The target was phosphoribosylanthranilate isomerase from Alphaproteobacteria.

Target sequence: MTAIKPDFITFTGADDGTRTEELLAFAGRHPKTEFGILFSASRAGTSRYPTLSWIRDVPRSLRLAAHVCGSWAATLAERGEQAEVEALIGGFQRVQINVGRAPQDLGPLVSFAARLGVDVILQSRDGNAFPAENRISWLFDASGGAGIVPSSWPHHHEDRLVGYAGGLGPSNVAQVVADLDATGAYWIDMESRVRNADDAFDLRLCDQVSRAVGL

Starting minibinder sequence: SAEVSPAEAARRVRHLRPFLAVLEEARRAHARTPEERARYDALVAQMRAVIAGGGRSEADRQRLRRASWEVIGLIVDPDDQELLMDVFRRFFR

Predicted starting complex, target first:
């Protein structure tokens, strides 16, 4: 059976060192691209975490996901609202909430998604590859969780969009996609393996991934 | 247990040193019970073992991954938790 391609690829970690005209040119060559932008109150302006001014300026014609970290993520998970993030995400399609412990109550995030008209992404936890709550876009991260790393990627035969992450990059993405038994829509996500030796976001590495997958 | 290339091993060690520093500060600031202190001490010992071994053992990497995630869940301060999660992503993702 022929493996299906992902619907799109998320490349996470563009920052102030990334020229936004190069992001536009890349998306023109590879239209099935999402850029994951790291949001952090405490880390903005450091490597991987762009300044707020860069976030305001990144072209909204791109497919963008806000990857929210730290106290902003904690507040969103707890209360379903956070003023600084909401002021920045106009024109973003998706919001990933990076918290160190899975929320027990998803209501705040489901309400946030509905109110802002965005899709919310959470990383699946505790060996449950894709939890039943379909108002959340679930990301399976082979590198994360309770320290039990599955020997294979979970199958996906449902009608909802799900994501796969964990150690993906130019050297392995074609094999991982070929090994996925997926009949439903999915995306793949990567961060560290599309950074060069200087830990800079590297669109040449992103290009290698897109070409290896045929997107 | 499989070993990784010297370049990958060096990358692992480079990311572990800041994680160890954040973990030791979090222990000093936030571990309130003997049980909590013991969990931090076990993680510190595992990190030091990985550093001493040059970051090559996959078995040590897996043990460190499990212990790191458990400790991240104990951290109450979101900014401290973010620092550990950032290093975790760099090391394990």
């Amino acid at each position: 059976m022929t493996a299906i391609k992902p619907d799109f690829i998320t490349f996470t970690g563009a920052d102030d060192g990334t020229r936004t005209e190069e992001l536009l040119a890349f998306a023109g060559r590879h239209p099935k691209t999402e850029f994951g932008i790291l949001f952090s109150a405490s880390r903005a302006g450091t490597s991987r975490y762009p300044t707020l001014s860069w976030i305001r300026d990144v072209p909204r014609s791109l497919r963008l996901a806000a990857h929210v970290c730290g106290s902003w993520a904690a507040t969103l998970a707890e209360r379903g609202e956070q003023a600084e993030v909401e002021a920045l995400i106009g024109g973003f399609q998706r919001v990933q909430i990076n918290v160190g412990r899975a929320p027990q109550d998803l209501g705040p995030l489901v309400s946030f998604a509905a109110r802002l008209g965005v899709d919310v992404i959470l990383q699946s936890r505790d060996g449950n590859a894709f939890p039943a709550e379909n108002r959340i876009s679930w990301l399976f991260d082979a590198s994360g969780g309770a320290g039990i790393v599955p020997s294979s990627w979970p199958h996906h035969h449902e009608d909802r969009l799900v994501g796969y992450a964990g150690g993906l990059g130019p050297s392995n993405v074609a094999q991982v996609v070929a090994d996925l038994d997926a009949t439903g829509a999915y995306w793949i996500d990567m961060e560290s393996r599309v950074r060069n030796a200087d830990d800079a976001f590297d669109l040449r590495l992103c290009d290698q991934v897109s070409r290896a997958v045929g997107l | 247990s499989a070993e990784v290339s010297p370049a990958e091993a060096a990358r692992r060690v480079r990311h572990l040193r800041p994680f160890l520093a954040v973990l030791e500060e979090a222990r000093r600031a936030h571990a309130r019970t003997p049980e909590e202190r013991a969990r931090y001490d076990a993680l510190v010992a595992q990190m030091r073992a990985v550093i001493a071994g040059g970051g090559r053992s996959e078995a040590d990497r897996q043990r460190l991954r499990r212990a790191s995630w458990e400790v991240i869940g104990l951290i109450v301060d979101p900014d401290d938790q973010e620092l550990l999660m950032d290093v975790f992503r760099r090391f394990f993702r």

All structures and outcomes described here were predicted by a model, and none was measured in an experiment.

## Round 1: Positions 65, 66 and 69

The binder edits Arg65Trp, Arg66Asn and Trp69His, all in helix 3, scored below the starting design, which remained the incumbent. The original side chains had rested against target Ser143, Gly147 and Arg125, respectively. The variant could not be placed reliably on the target, so its contacts offered no explanation.

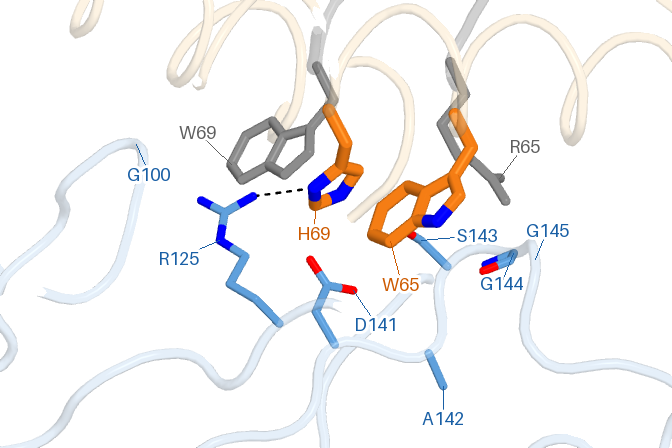
Arg65Trp and Trp69His near target Arg125 and Asp141 to Gly145, with old side chains in gray, new ones in orange and target residues in blue. These views use one predicted model apiece and draw its polar contacts as dashes; a bond that most other predictions lack is treated as absent in the text.

## Round 2: Positions 65, 66 and 88

Arg65Lys, Arg66Leu and Phe88Asn were predicted to strengthen binding and were carried forward. Lys65 kept the contact with target Ser143, while Leu66 lay against target Ala146 instead of Gly147, plausibly a good match of nonpolar groups. In helix 4, Asn88 gave up the phenylalanine's contact with target Gly144. Binder Glu8 lost a salt bridge to target Arg193, but binder Arg11 also escaped that arginine's like charge.

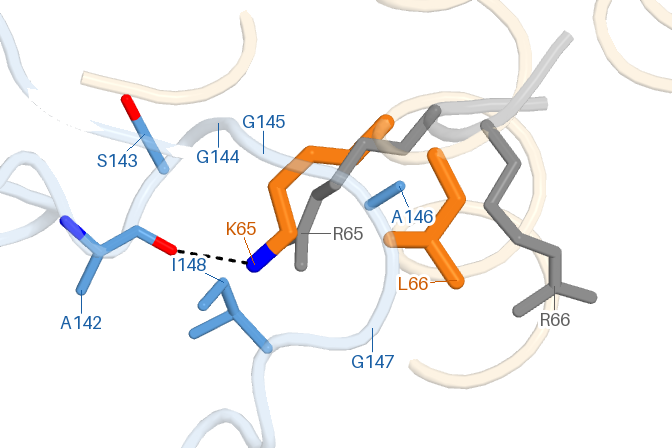
Arg65Lys and Arg66Leu beside target Ala142 to Ile148.

## Round 3: Positions 11 and 86

Arg11Lys with Asp86Glu made the design less likely to bind, by the model, and was discarded. Arg11, in helix 1, had been close to target Arg48. Asp86, in helix 4, had formed a salt bridge with target Arg43 and a hydrogen bond with target Tyr49. Both charges were conserved, so side-chain geometry may have mattered, although no dependable pose emerged to show how.

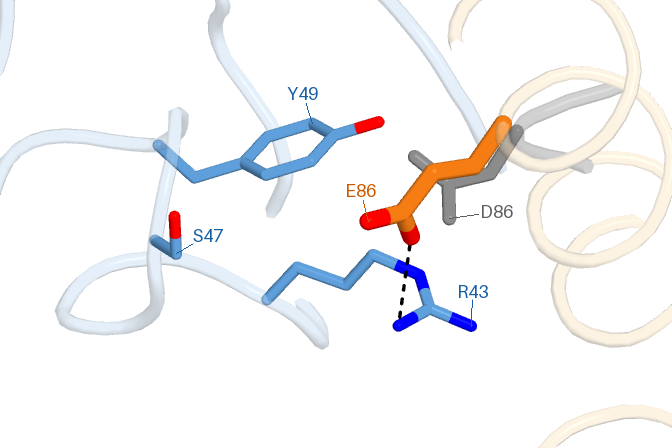
Asp86Glu with target Arg43, Ser47 and Tyr49.

## Round 4: Positions 78 and 82

Pro78Leu and Glu82Tyr, both in helix 4, scored far below the incumbent. Pro78 had nestled against target Ser71 and Ala74. Glu82 had hydrogen-bonded to target Ser40 and Ser42 and paired with Arg43. The variant's placement was uncertain, but a bulky, neutral tyrosine would be a poor substitute for a carboxylate among these hydrogen-bond donors.

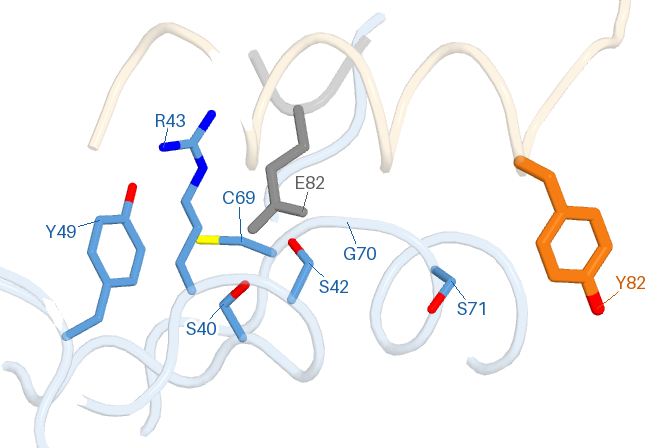
Glu82Tyr, laid onto the earlier design's pose, among target Ser40, Ser42, Arg43, Tyr49 and Cys69 to Ser71.

## Round 5: Positions 40, 71, 73 and 76

Tyr40Phe, Val71Ile, Gly73Leu and Val76Pro were predicted to be beneficial, giving a new incumbent. Only position 73, in helix 3, consistently met the target: the glycine had grazed Arg101, whereas the leucine covered Gly100. A target glycine leaves room for a neighboring side chain, which may have suited leucine.

The pose also shifted, so the gain could not be assigned to one edit. Binder Glu36 paired with target Arg101, Lys65 hydrogen-bonded to the target's Ala146 backbone, and Leu66 moved to target Ser143. Binder Trp69 left target Arg125, and Glu82 lost its salt bridge to target Arg43.

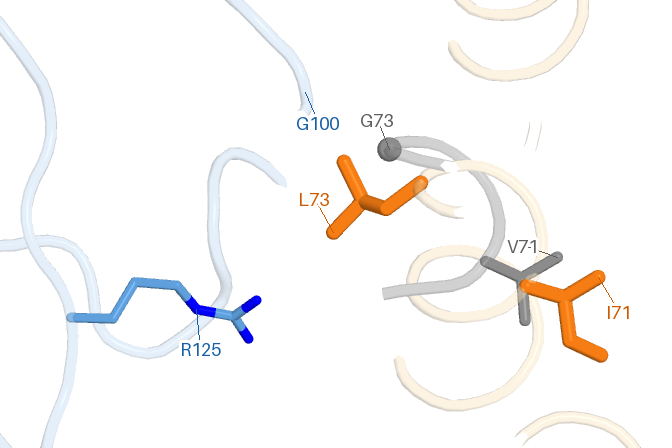
Gly73Leu and Val71Ile with target Gly100 and Arg125, the old binder laid onto the new pose.

## Round 6: Positions 46 and 61

The variant carrying Gln46Glu and Arg61Phe scored above the incumbent and replaced it. Neither new residue made a lasting target contact. Arg61, in helix 3, had been near target Arg193, so relief of charge repulsion was a possible explanation. Binder Asp79 gained contact with target Ser71, while the bridge from binder Glu36 to target Arg101 lapsed.

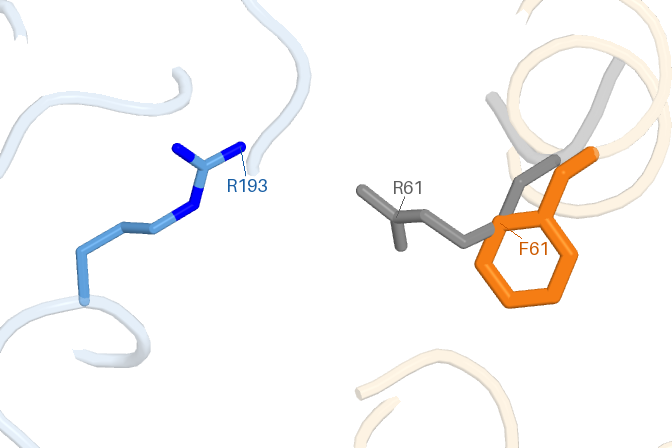
Arg61Phe and target Arg193.

## Round 7: Positions 70, 82 and 86

Glu70Phe, Glu82Ser and Asp86Asn were predicted to weaken binding greatly and were dropped. Glu70 had paired with target Arg125, Glu82 with the hydroxyls of target Ser40 and Ser42, and Asp86 with target Arg43. The model found no trustworthy arrangement for the variant. Stripping negative charge from the face that met these arginines was a likely cause.

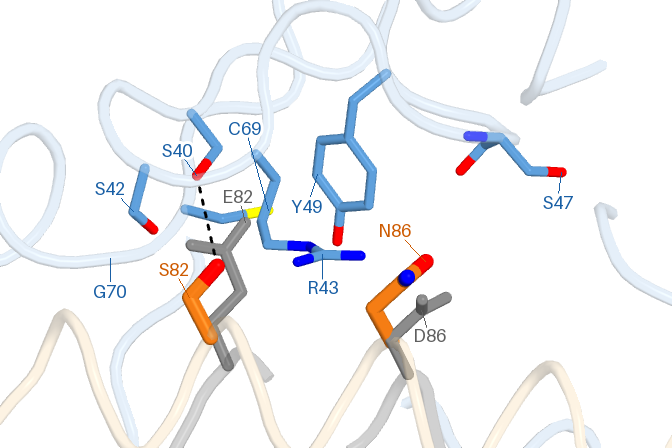
Glu82Ser and Asp86Asn near target Ser40, Ser42, Arg43 and Tyr49.

## Round 8: Positions 65, 86 and 90

With Lys65Pro, Asp86Ser and Arg90Tyr, the design was much less likely to bind, by the model, and the incumbent stood. Pro65 touched target Ala146 but lacked the lysine's hydrogen bond to it, and Ser86 only brushed target Tyr49, with no bridge to Arg43. In the shifted pose, binder Trp69 lost its hydrogen bond to target Gly144, and binder Glu70 its bridge to target Arg125. A new backbone hydrogen bond from Tyr90 to target Arg48 apparently did not compensate.

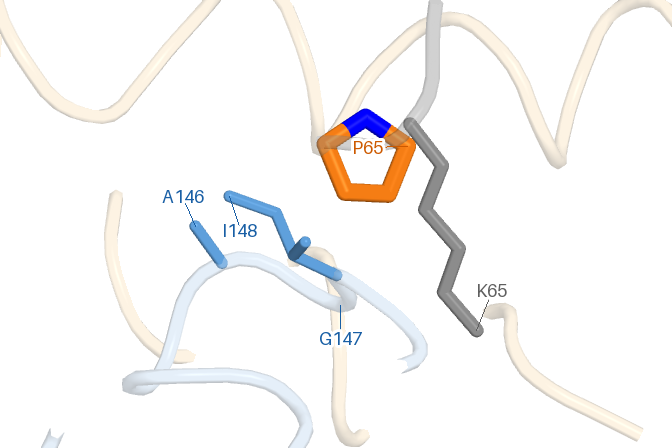
Lys65Pro beside target Ala146, Gly147 and Ile148.

## Round 9: Positions 70, 78 and 93

Glu70Lys, Pro78Leu and Arg93Gln were predicted to be strongly deleterious and were rejected. Pro78 had fitted against target Gly70, Ser71 and Ala74. The terminal Arg93 had bridged to target Asp199 and hydrogen-bonded to the backbone of Asn196 and Ala197. No reliable pose resulted, but the edits removed that positive charge and reversed the charge that had complemented target Arg125.

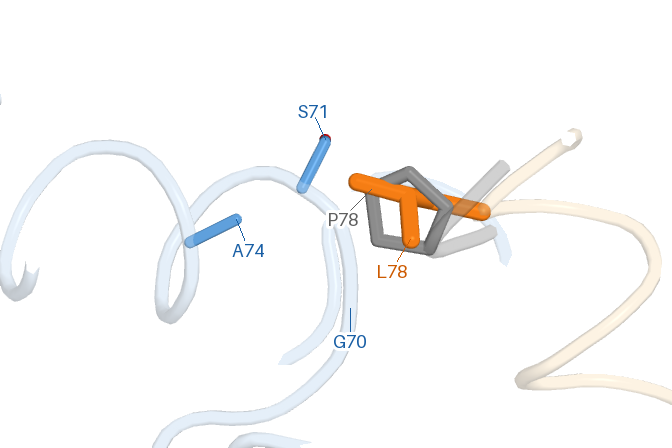
Pro78Leu with target Gly70, Ser71 and Ala74.

## Round 10: Positions 32, 44 and 62

Arg32Leu, Val44Met and Gln62Glu raised the modelled likelihood of binding, and this variant became the incumbent. Loop position 32 and helix 2 position 44 had no persistent target contacts before or after. Glu62 skimmed target Ile148 just as the glutamine had. The bridge from binder Glu36 to target Arg101 returned, but the contacts at the edited positions did not explain the gain.

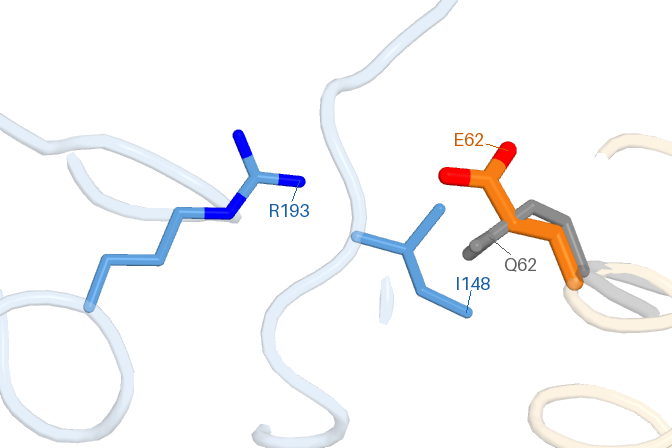
Gln62Glu with target Ile148 and Arg193.

## Round 11: Positions 15 and 50

His15Arg and Val50Ile were predicted to be neutral, and the incumbent was retained. These positions, in helices 1 and 2, did not engage the target with either the old or the new side chains, consistent with the unchanged outcome.

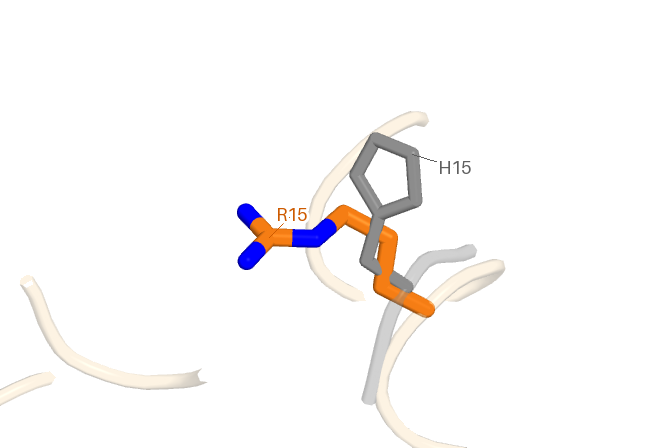
His15Arg, with no target residue close enough to be drawn.

## Round 12: Positions 62, 78, 86 and 89

Glu62Val, Pro78Ser, Asp86Pro and Arg89Asp fell far below the incumbent and were set aside. Glu62 had been peripheral, but the others had lined helix 4: Pro78 at target Ser71, Asp86 at Arg43, and Arg89 lying along Arg48 and hydrogen-bonding to Tyr49. The variant's position was unresolved. Proline at 86 removed a carboxylate and may also have distorted the helix.

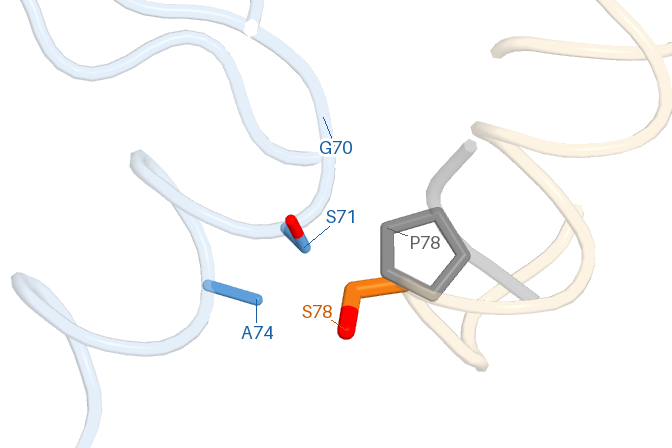
Pro78Ser with target Gly70, Ser71 and Ala74.

## Round 13: Positions 22, 30 and 57

Val22Met in helix 1, with His30Tyr and Ser57Pro in loops, was predicted to weaken binding and was not kept. None of these positions held a target contact in either design, so any effect was presumably indirect. Binder Glu36 lost its bridge to target Arg101. Binder Arg93 gained hydrogen bonds to the backbone of target Ser192 and Arg195 but approached the like charge of Arg48.

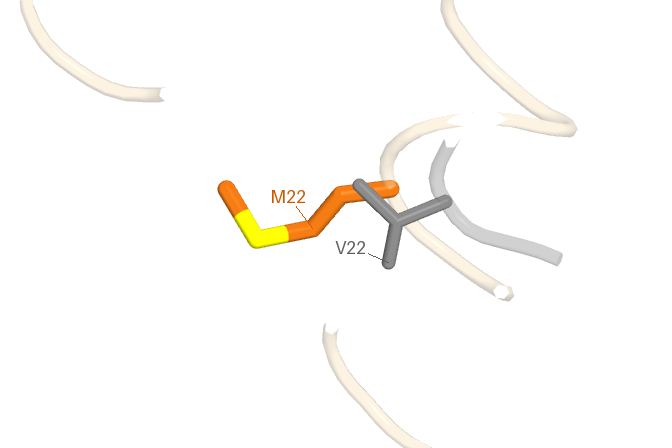
Val22Met, too far from the target for any of its residues to be drawn.

## Round 14: Positions 62, 70, 89 and 90

Glu62Leu, Glu70Ser, Arg89His and Arg90Val were predicted to be highly deleterious, leaving the incumbent in place. Leu62 still only grazed target Ile148. Ser70 lost the bridge to target Arg125, and His89 stayed against target Arg48 without the hydrogen bond to Tyr49. Replacing Arg89 and Arg90 removed like charges near target Arg48 and Arg43, but the lost polar bonds seemed to count for more.

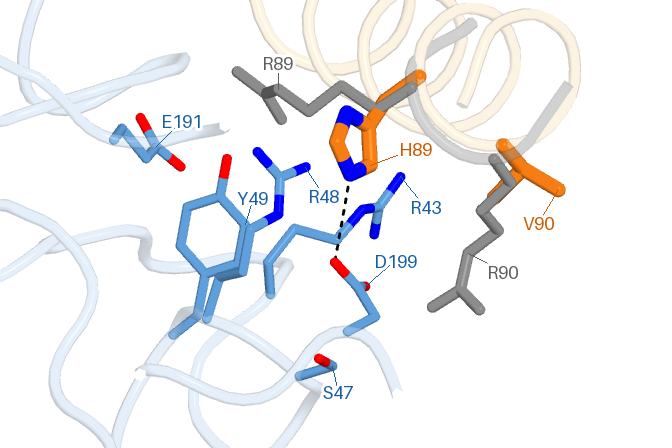
Arg89His and Arg90Val near target Arg43, Arg48, Tyr49, Glu191 and Asp199.

## Round 15: Positions 69 and 70

Trp69Phe and Glu70Val scored far below the incumbent and were discarded. Trp69 had spread over target Gly144, Gly145 and Ala146 and hydrogen-bonded to the Gly144 backbone. The variant had no well-defined pose. Phenylalanine offers a smaller ring without a hydrogen-bond donor, and valine cannot pair with target Arg125, so either edit could have been responsible.

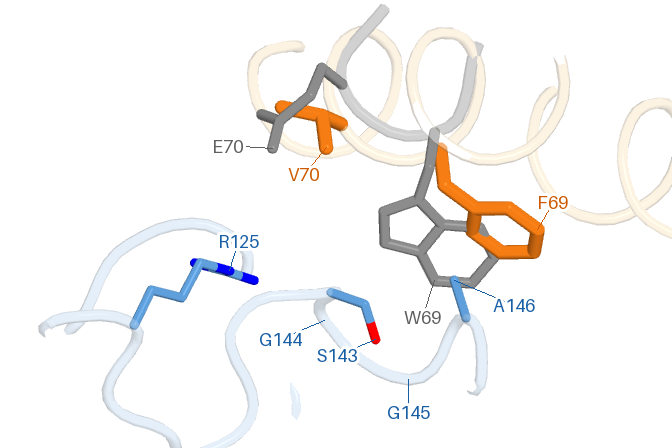
Trp69Phe and Glu70Val with target Arg125 and Ser143 to Ala146.

## Round 16: Positions 79 and 93

Asp79Gln with Arg93Lys sharply weakened predicted binding and was rejected. Asp79 had touched target Ser42 and hydrogen-bonded to both the backbone and side chain of Ser71. Arg93 had bonded to the target's Ala197 backbone and rested on Asp199. Neither replacement maintained a target contact. Lysine kept the positive charge, suggesting that arginine's reach and guanidinium group mattered to these contacts.

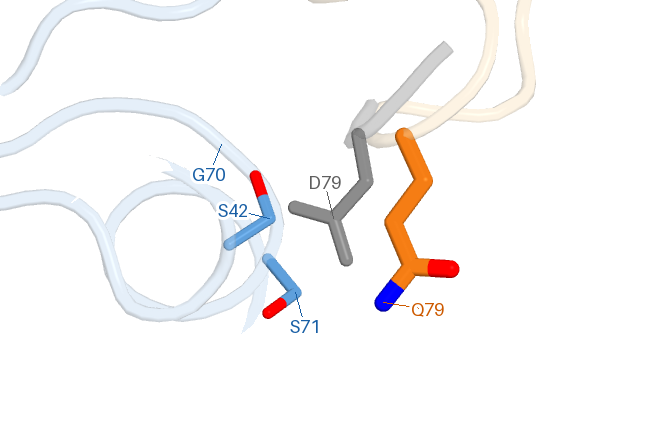
Asp79Gln beside target Ser42, Gly70 and Ser71.

## Round 17: Positions 36, 69, 78 and 83

By the model, Glu36Leu, Trp69Val, Pro78His and Leu83Trp made binding far less likely, and they were dropped. Leu83 had only brushed target Arg43. The other edits replaced the partners of target Arg101, the Gly144 loop and the patch around Ser71. With the variant's placement uncertain, the cause could not be localized, although valine could hardly cover the surface that tryptophan had.

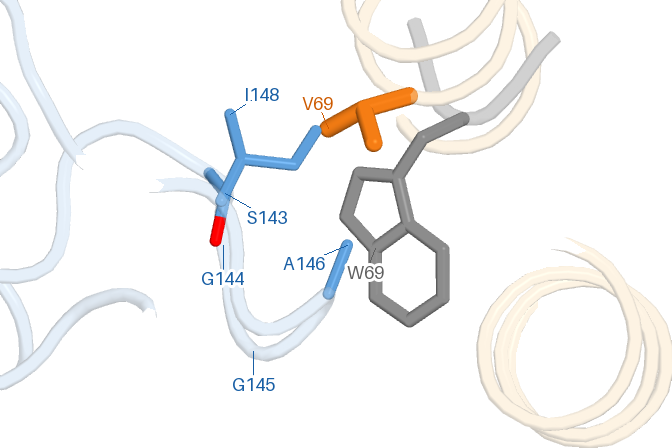
Trp69Val beside target Ser143 to Ala146 and Ile148.

## Round 18: Positions 36 and 93

Glu36Gln and Arg93Gly scored far below the incumbent and were not adopted. Neutral Gln36, in helix 2, lost the bridge to target Arg101. Gly93 barely reached target Ser192 and gave up the arginine's contacts with Ala197 and Asp199. Because round 6 had improved despite losing the Glu36 bridge, position 93 was the likelier cause, though neither edit was tried alone.

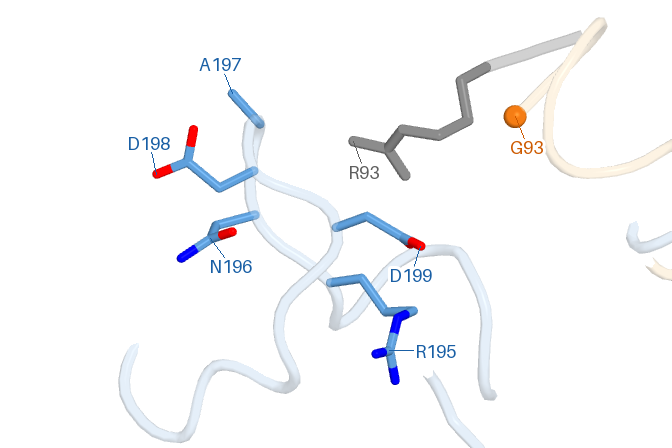
Arg93Gly near target Arg195 to Asp199.

## What the predictions favored

The best design was the round 10 incumbent, which combined the edits of rounds 2, 5, 6 and 10. It scored far above the starting design, and its interface was modelled with confidence.

Final sequence: SAEVSPAEAARRVRHLRPFLAVLEEARRAHALTPEERARFDALMAEMRAVIAGGGRSEADFERLKLASWEIILLIPDPDDQELLMDVNRRFFR

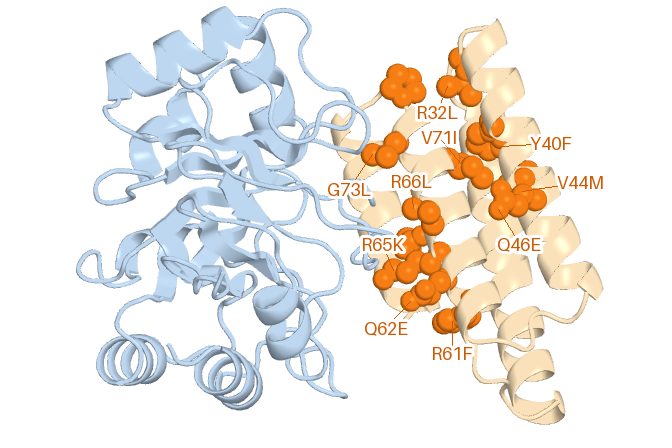
The final complex, with the target in pale blue, the binder in pale orange and side chains that differ from the start as orange spheres.

Edits always came in groups, so preferences at single positions remained inferences. On binder helix 3, the predictions favored Lys65 and Trp69 for hydrogen bonding to the backbone of the target's glycine-rich loop, with leucines at 66 and 73 covering target Ser143, Ile148 and Gly100. On helix 4, they favored a compact Pro78 against target Ser71 and Ala74, and Arg89 bonding to target Tyr49. The terminal Arg93 supplied a long hydrogen-bond donor for target Ala197.

The target's arginines and serines were best met by binder carboxylates: Glu70 at Arg125, Asp79 at Ser71, Glu82 at Ser40 and Ser42, Asp86 at Arg43 and, less certainly, Glu36 at Arg101.

The predictions argued against neutralizing those acids, replacing Pro78 or shrinking Trp69, and even the conservative Asp86Glu and Arg93Lys appeared only in lower-scoring variants. Positive charge near target Arg193 seemed best avoided, but removing like charges elsewhere was not favored when hydrogen bonds and salt bridges were lost with them.